Designing a minibinder against a Mesorhizobium 2OG-Fe(II) oxygenase

The surface covered by this binder ran across two exposed strand edges, a neighbouring helix and several hydrophobic patches on a 2OG-Fe(II) oxygenase from an unclassified Mesorhizobium. Every structure and binding outcome here came from prediction rather than measurement.

The target sequence: MARQKAALERHFGRLLGQVEEPQFLHYREGDFFVPHQDGNTPLIHDESRFRKISAVIFLNRQSDNPSPESYAGGSLVLHGPYSGPDLRVAMPALPGSLVAFRSETTHEVTPVTRNERFTIVSWYRGT

The starting binder, 64 residues long: MRRVELDIFAFNFLEPDEELEVDAPVVPIRGGAGASRSTSVRARLRLRRTPDRLVLEADYRDAR

A model of the two together, with the target as the first chain:
Amino acid sequence: MARQKAALERHFGRLLGQVEEPQFLHYREGDFFVPHQDGNTPLIHDESRFRKISAVIFLNRQSDNPSPESYAGGSLVLHGPYSGPDLRVAMPALPGSLVAFRSETTHEVTPVTRNERFTIVSWYRGT
Amino acid sequence: MRRVELDIFAFNFLEPDEELEVDAPVVPIRGGAGASRSTSVRARLRLRRTPDRLVLEADYRDAR
């Protein structure tokens, strides 16, 4: 979102262009997202290729302790570069937190094993 | 030895007692396909941070 743009520019050390309209993503039990990139890679040929920074805002709580609003599984897992060590980082999914990463980063969402997962996602394009 | 870094930034999106309204298309992620597709359904999301939780209200509508 536009208010957070300056903080992202400071962290990533570059200016960012247009932010895409946010999307409200919904995963039900059993849903997942296979490893992929959001943009900024030669393998992507559509308008997504202009994405530079991906941002995920976690809404409900990821927890192994059942509650009406929490879900289990559904971890956002970032992968290291193809040519480097086999690195996998599961991001903490704290309600109201934003996690941003470079759009060419391979990432996945593991299967949701209990309840439902809600996030807001958006992308920042280059200038 | 080469170092490999993931460039990640994380922070609290809302300040305490802050409210935010987001209007966004609802994108269901279904099954193992991994494909998201736009629907005509939109949600007006009202986000409010309290001392102990994030309160979310969602109002869905068909925006043709």
């Amino acid at each position: 979102m536009a208010r957070q743009k300056a903080a992202l520019e400071r962290h990533f050390g570059r200016l960012l262009g247009q932010v895409e309209e946010p999307q409200f993503l919904h995963y039900r039990e059993g849903d997942f997202f296979v490893p992929h990139q959001d943009g900024n890679t030669p393998l992507i040929h559509d308008e997504s290729r202009f994405r530079k920074i991906s941002a995920v805002i976690f809404l409900n709580r990821q927890s192994d302790n059942p509650s009406p609003e929490s879900y289990a599984g559904g971890s956002l897992v970032l992968h290291g570069p193809y040519s480097g060590p086999d690195l996998r980082v599961a991001m903490p999914a704290l309600p109201g937190s934003l996690v941003a990463f470079r759009s060419e980063t391979t990432h996945e969402v593991t299967p949701v094993t209990r309840n439902e997962r809600f996030t807001i996602v958006s992308w920042y394009r280059g200038t | 030895m080469r170092r490999v870094e993931l460039d990640i930034f994380a922070f609290n999106f809302l300040e305490p007692d802050e409210e935010l309204e987001v209007d966004a298309p609802v994108v269901p992620i279904r099954g193992g396909a991994g494909a998201s597709r736009s629907t005509s359904v939109r949600a007006r999301l009202r986000l409010r941070r309290t001392p102990d939780r994030l309160v979310l209200e969602a109002d869905y509508r068909d925006a043709r």

The binder's first strand paired with target Leu98 and Ala100, beside the target's N-terminal helix. Its second strand paired with target Phe24 and His26, while its third and fourth strands laid side chains over target Phe24, Leu59 and Ile120. Each variant was built from the reference, meaning the best design so far, and compared with it. All substitutions were in the binder.

1. We began with p.Phe13Leu/p.Leu14Thr/p.Ile29Ala. In a binder loop, Phe13 lay against target Met1, Gln4, Ile57 and Leu98, and Leu14 grazed target Gly96. Second-strand Ile29 covered target Leu25, Tyr27 and Phe33. Computed binding went down, and no reliable pose emerged. Shrinking hydrophobic side chains at two separate patches probably contributed.

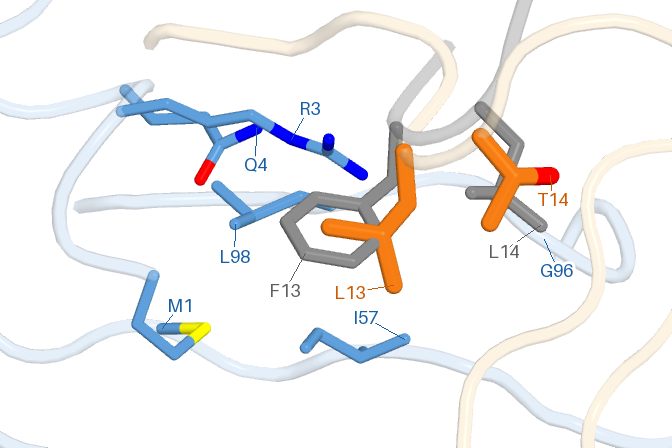
The p.Phe13Leu/p.Leu14Thr sites near target Met1, Gln4, Ile57, Gly96 and Leu98, with old side chains gray, new ones orange and target residues blue. Dashes in these pictures mark polar contacts in a single prediction; only those that persist from model to model count as bonds in the text.

2. Next came p.Val4Arg/p.Ile8Trp/p.Arg49Lys. First-strand Ile8 touched target Leu78 and Met91, whereas loop Val4 and third-strand Arg49 had no lasting partners. Computed binding went up sharply, and this became the reference. Trp8 kept the old contacts and also reached target Pro92 and Phe101. Binder Arg4 sat near the like-charged target Arg102, and Lys49 brushed target Pro95. The broad indole plausibly filled the hydrophobic patch better, although its contribution was not isolated.

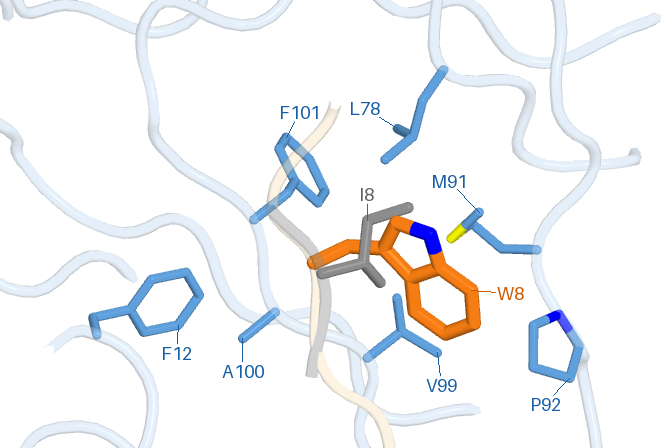
The p.Ile8Trp site with target Leu78, Met91, Pro92 and Phe101.

3. The variant p.Arg3Ile/p.Trp8Leu/p.Lys49Val replaced that tryptophan and two lightly engaged binder residues, loop Arg3 near target Pro81 and Ser83, and Lys49 near target Pro95. Computed binding went down steeply, and the binder could not be placed with confidence. Losing the indole seemed the likeliest cause, though the other substitutions may have shared in it.

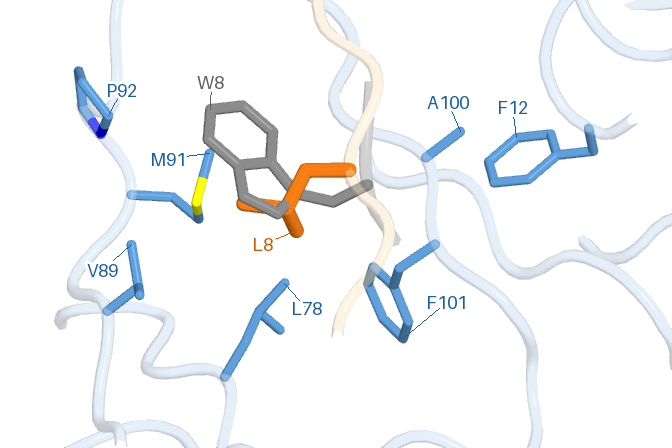
The p.Trp8Leu site with target Leu78, Met91, Pro92 and Phe101.

4. With p.Arg3Phe, only the loop arginine that skimmed target Pro81 and Ser83 changed. Computed binding went up, and the substitution was kept. Phe3 found no consistent partner, so its own contacts did not explain the gain. Elsewhere, binder Phe11 reached target Leu8, and the backbones of binder Gly31 and Gly32 hydrogen-bonded to target Asp31 and Phe32.

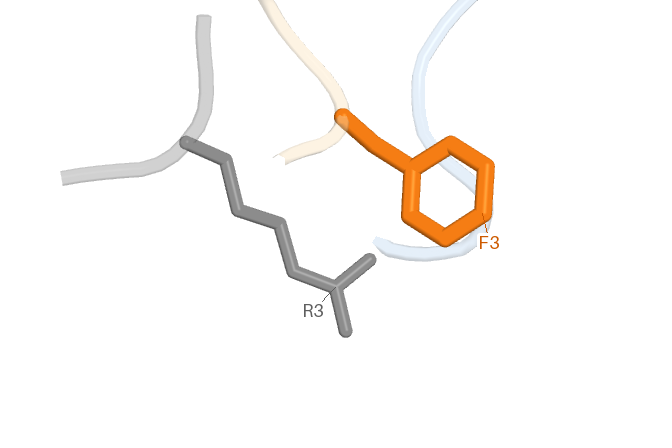
The p.Arg3Phe site, with the old binder laid onto the new pose and no target residue close enough to draw.

5. In p.Phe9Pro/p.Pro25Tyr/p.Ala33Ser, both pairing strands changed. Binder Phe9 had rested on target Ala7, His11 and Phe12 and paired with Ala100. Binder Pro25 had touched target Glu21 and paired with Phe24, while loop Ala33 met target Phe33. Computed binding went far down, leaving no trustworthy pose. Proline lacks both an aromatic ring and a backbone NH, so it may have disrupted packing and pairing at position 9, but Tyr25 was also suspect.

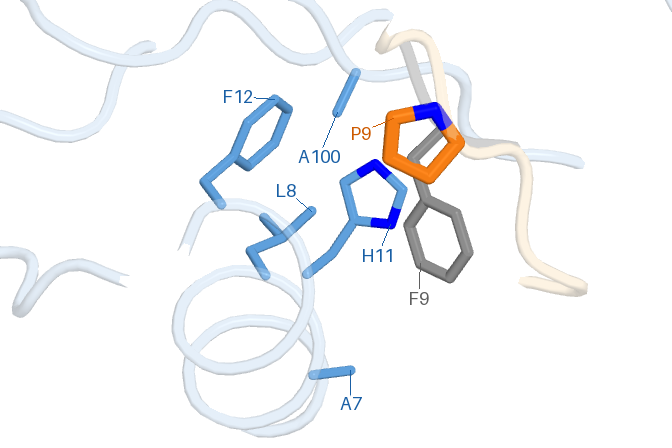
The p.Phe9Pro site with target Ala7, His11, Phe12 and Ala100.

6. The substitution p.Asp17Gly removed a second-strand side chain that had no stable contact with the target. Computed binding went up, giving a new reference. Gly17 made no stable contact either, so the interface offered no explanation. Glycine may have eased the binder's local backbone geometry.

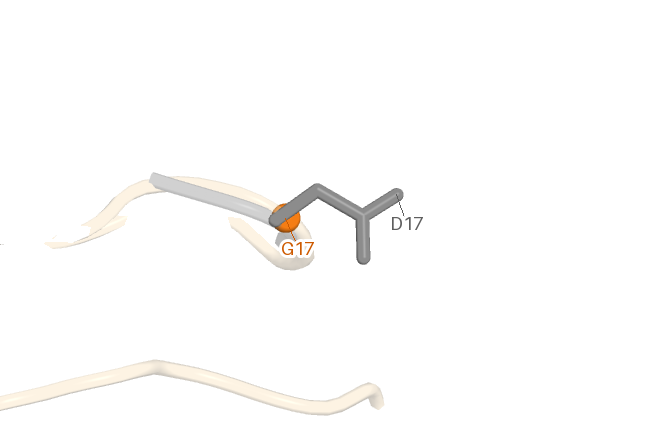
The p.Asp17Gly site, with no target residue near enough to show.

7. On the fourth strand, p.Leu54Met replaced a leucine nestled against target Leu59, Pro95 and Gly96. Here computed binding went down. Met54 still met target Pro95 and Gly96 but lost Leu59, and binder Val22 came away from target Ile120. The branched leucine probably fitted this patch more dependably than flexible methionine.

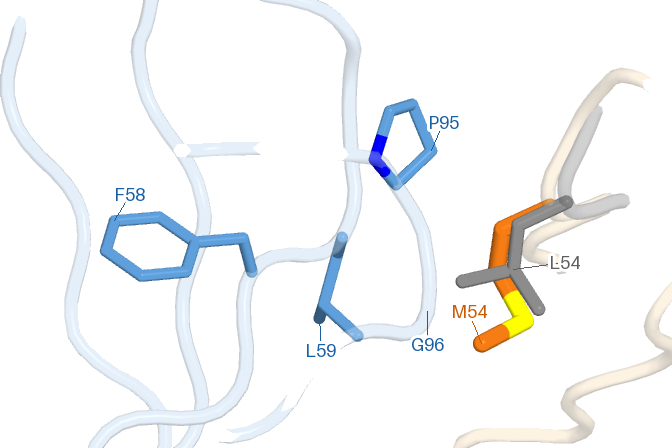
The p.Leu54Met site with target Phe58, Leu59, Pro95 and Gly96.

8. Then p.Pro25Phe changed only the second-strand proline beside target Glu21 and Phe24. Computed binding went down by a large margin. Phe25 preserved those contacts and even added a backbone bond to target Pro22, but distant contacts disappeared, including binder Phe13's hydrogen bond to target Gln4. Proline's rigidity may have held the strand in a useful shape, which would also fit the earlier tyrosine result.

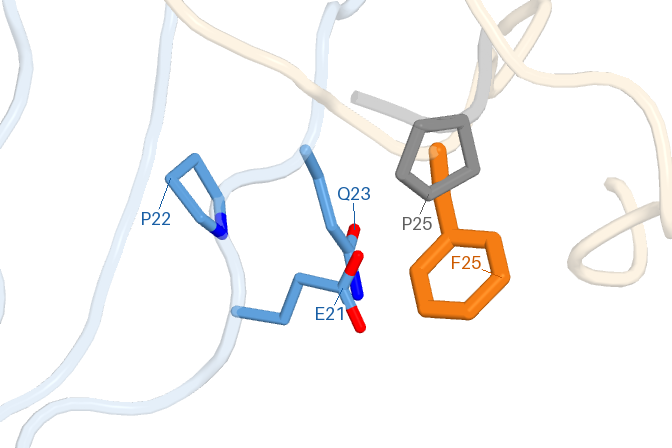
The p.Pro25Phe site with target Glu21, Pro22 and Gln23.

9. The variant p.Phe11Lys/p.Arg30Glu/p.Leu47Ala spanned three regions. First-strand Phe11 had contacted target Gln4, Leu8 and Leu98, loop Arg30 had formed a salt bridge with target Asp31, and third-strand Leu47 had leaned on target Leu59. Computed binding went down heavily. Lys11 hydrogen-bonded to target Gln4 but gave up the leucine packing, Glu30 lost the bridge, and Ala47 fell out of contact. Lost hydrophobic cover and an acid facing an acid could both have mattered.

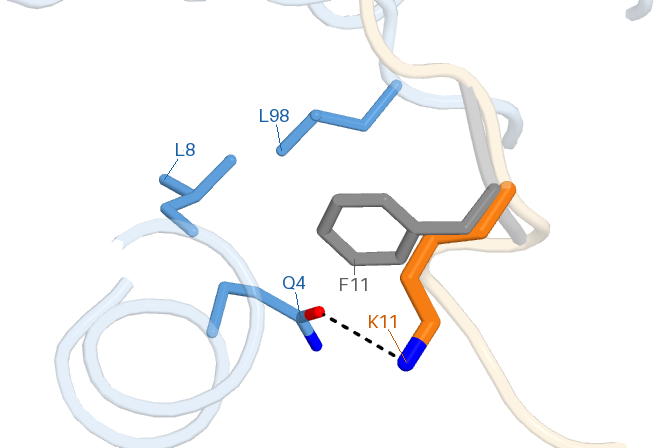
The p.Phe11Lys site with target Gln4, Leu8 and Leu98.

10. With p.Asp7Glu, a loop side chain grew by one methylene. Asp7 had hydrogen-bonded to target His11, touched Phe12 and formed a salt bridge with Arg102. Computed binding went down sharply. Glu7 retained the bridge and packing but lost the hydrogen bond, while binder Trp8 and Phe9 lost target Phe101 and Ala7, respectively. Side-chain length apparently mattered here even with the charge preserved.

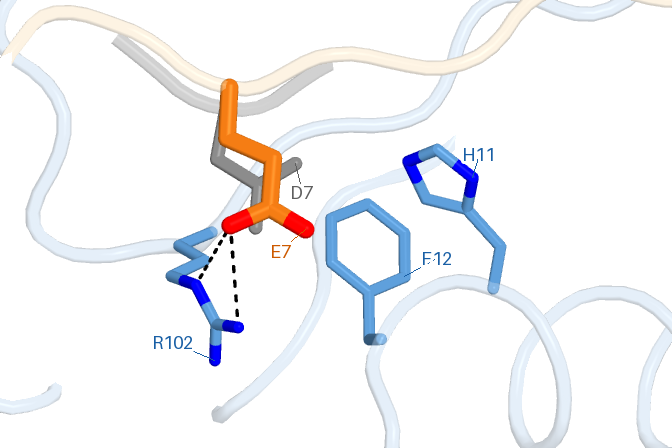
The p.Asp7Glu site with target His11, Phe12 and Arg102.

11. The combination p.Phe11Ile/p.Leu20Gln/p.Gly32Met altered the ring lying on target Gln4, Leu8 and Leu98, an unengaged second-strand leucine, and a loop glycine paired with target Phe32. Computed binding was essentially unchanged, and the reference stayed. Ile11 lost target Leu8 but kept its other contacts, while Met32 lost the backbone bond and only grazed target Val34. Position 11 seemed not to require an aromatic ring.

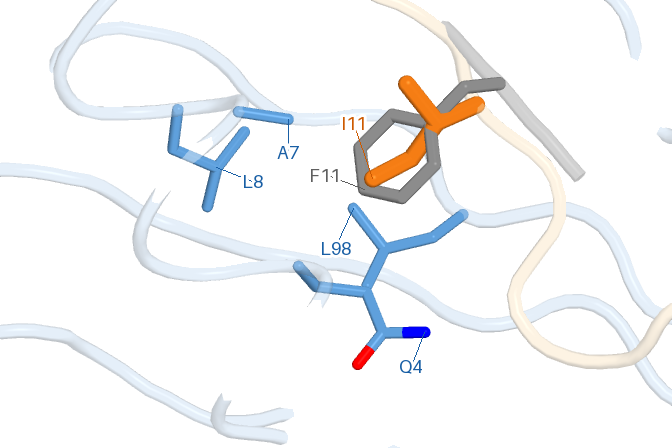
The p.Phe11Ile site with target Gln4, Ala7, Leu8 and Leu98.

12. In p.Arg4Ala/p.Phe11Tyr/p.Val27Pro, the same phenylalanine changed alongside Arg4, by then lightly touching target Pro81. Second-strand Val27 had lain on target Gln23 and Leu25 and paired with Phe24 and His26. Computed binding went far down. Ala4 skimmed target Pro85 and Leu87, Tyr11 lost target Leu8, and Pro27 kept its packing but lost its backbone bonds. Interrupted strand pairing was the most plausible cause, since proline cannot donate a backbone hydrogen bond.

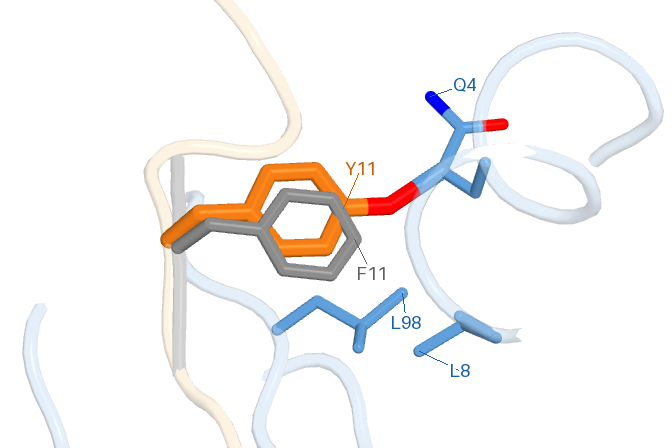
The p.Phe11Tyr site with target Gln4, Leu8 and Leu98.

13. The variant p.Phe11Met/p.Glu18Trp/p.Arg30Gln again replaced the ring beside target Leu8 and Leu98, together with second-strand Glu18 and loop Arg30, which bridged to target Arg3 and Asp31, respectively. Computed binding went down greatly. Met11 exchanged target Leu8 for Ala7, Trp18 lay against target Arg3, and Gln30 merely brushed target Phe32. The missing salt bridges probably cost more than the new packing returned.

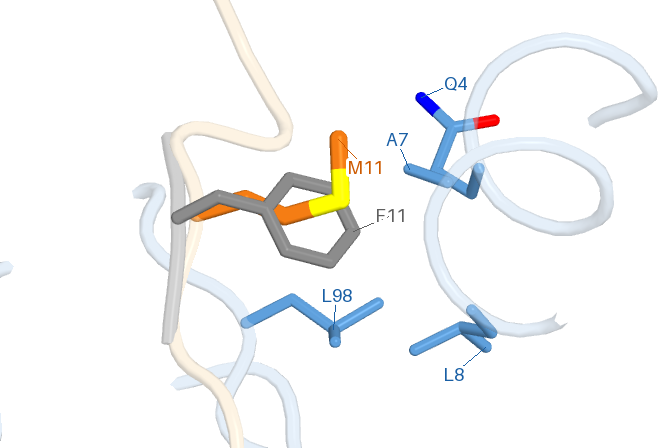
The p.Phe11Met site with target Gln4, Ala7, Leu8 and Leu98.

14. With p.Phe11Val/p.Leu20Ser/p.Gly34Pro, that ring changed along with Leu20 and loop Gly34, neither of which had a regular target partner. Computed binding went up, and all three were carried forward. Val11 retained target Gln4 and Leu98, Ser20 stayed free, and Pro34 settled against target Phe33. Binder Gly32 also gained a backbone bond to target Val34. Proline may have organised this loop, but no substitution could be credited alone.

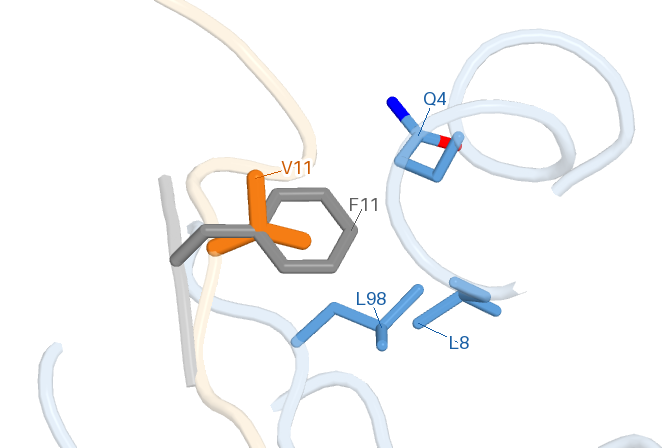
The p.Phe11Val site with target Gln4, Leu8 and Leu98.

15. On the second strand, p.Ala24Glu replaced an alanine that sat against target Pro22 and Gln23. Computed binding went down steeply. Glu24 still touched target Pro22, but it lost Gln23 and brought its negative charge close to target Glu21. Repulsion, perhaps with crowding, was the likely reason.

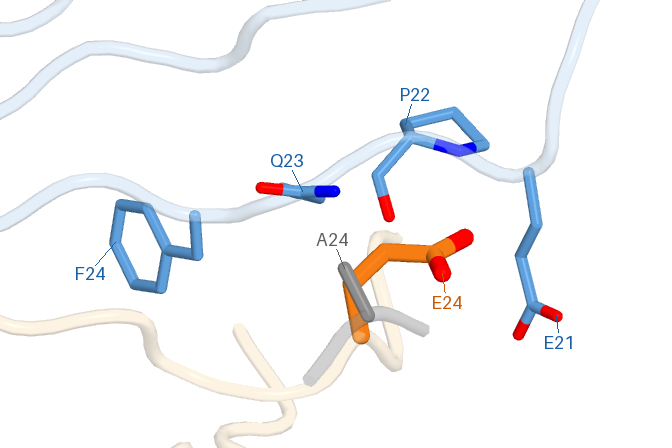
The p.Ala24Glu site with target Glu21, Pro22, Gln23 and Phe24.

16. The variant p.Ile29Val/p.Arg37Pro/p.Leu54Met changed the isoleucine on target Leu25, Tyr27 and Phe33, an unengaged loop arginine, and the leucine on target Leu59, Pro95 and Gly96. Computed binding held about level, so the reference stood. Val29 preserved the isoleucine's contacts, and Pro37 remained free. This time Met54 kept target Leu59 and lost Pro95, which may explain why methionine was tolerated, although the other substitutions could have compensated.

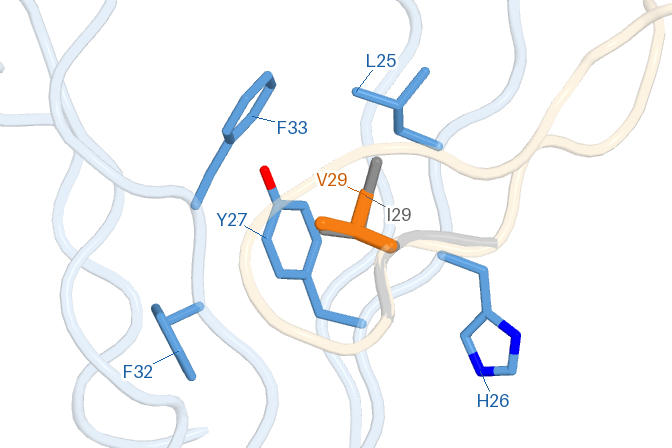
The p.Ile29Val site with target Leu25, His26, Tyr27 and Phe33.

The best design overall was variant 14, with computed binding far above that of the start. It carried p.Arg3Phe/p.Val4Arg/p.Ile8Trp/p.Phe11Val/p.Asp17Gly/p.Leu20Ser/p.Gly34Pro/p.Arg49Lys.

Its sequence: MRFRELDWFAVNFLEPGEESEVDAPVVPIRGGAPASRSTSVRARLRLRKTPDRLVLEADYRDAR

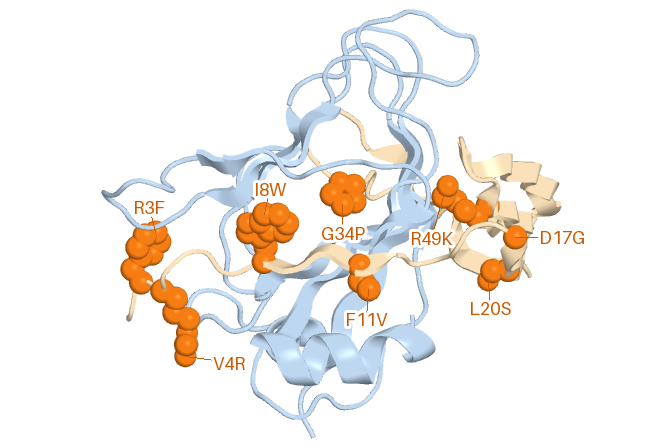
The whole final complex, with the target pale blue, the binder pale orange and side chains that differ from the start as orange spheres.

So what did this target want from a binder? The predictions favored backbone pairing along both strand edges, through binder positions 9 and 11 on one side and 25, 27 and 29 on the other. Around that framework they favored hydrophobic cover: tryptophan at 8, phenylalanine at 9 and 13, valine at 27, isoleucine or valine at 29, and leucine at 47 and 54. A small branched hydrophobic residue sufficed at 11. Many of these preferences rested on combined substitutions.

The favored charges complemented the target, with binder Asp7 facing target His11 and Arg102, Glu18 facing target Arg3, and Arg30 facing target Asp31. Binder Phe3 and Gly17 each raised computed binding without a clear contact of their own to explain it. Proline suited position 25 and possibly 34, but the predictions argued against it at 9 and 27, where it would remove a donor from the strand pairing. They also argued against an aromatic ring at 25, glutamate at 7 or 24, and giving up salt bridges or hydrophobic cover.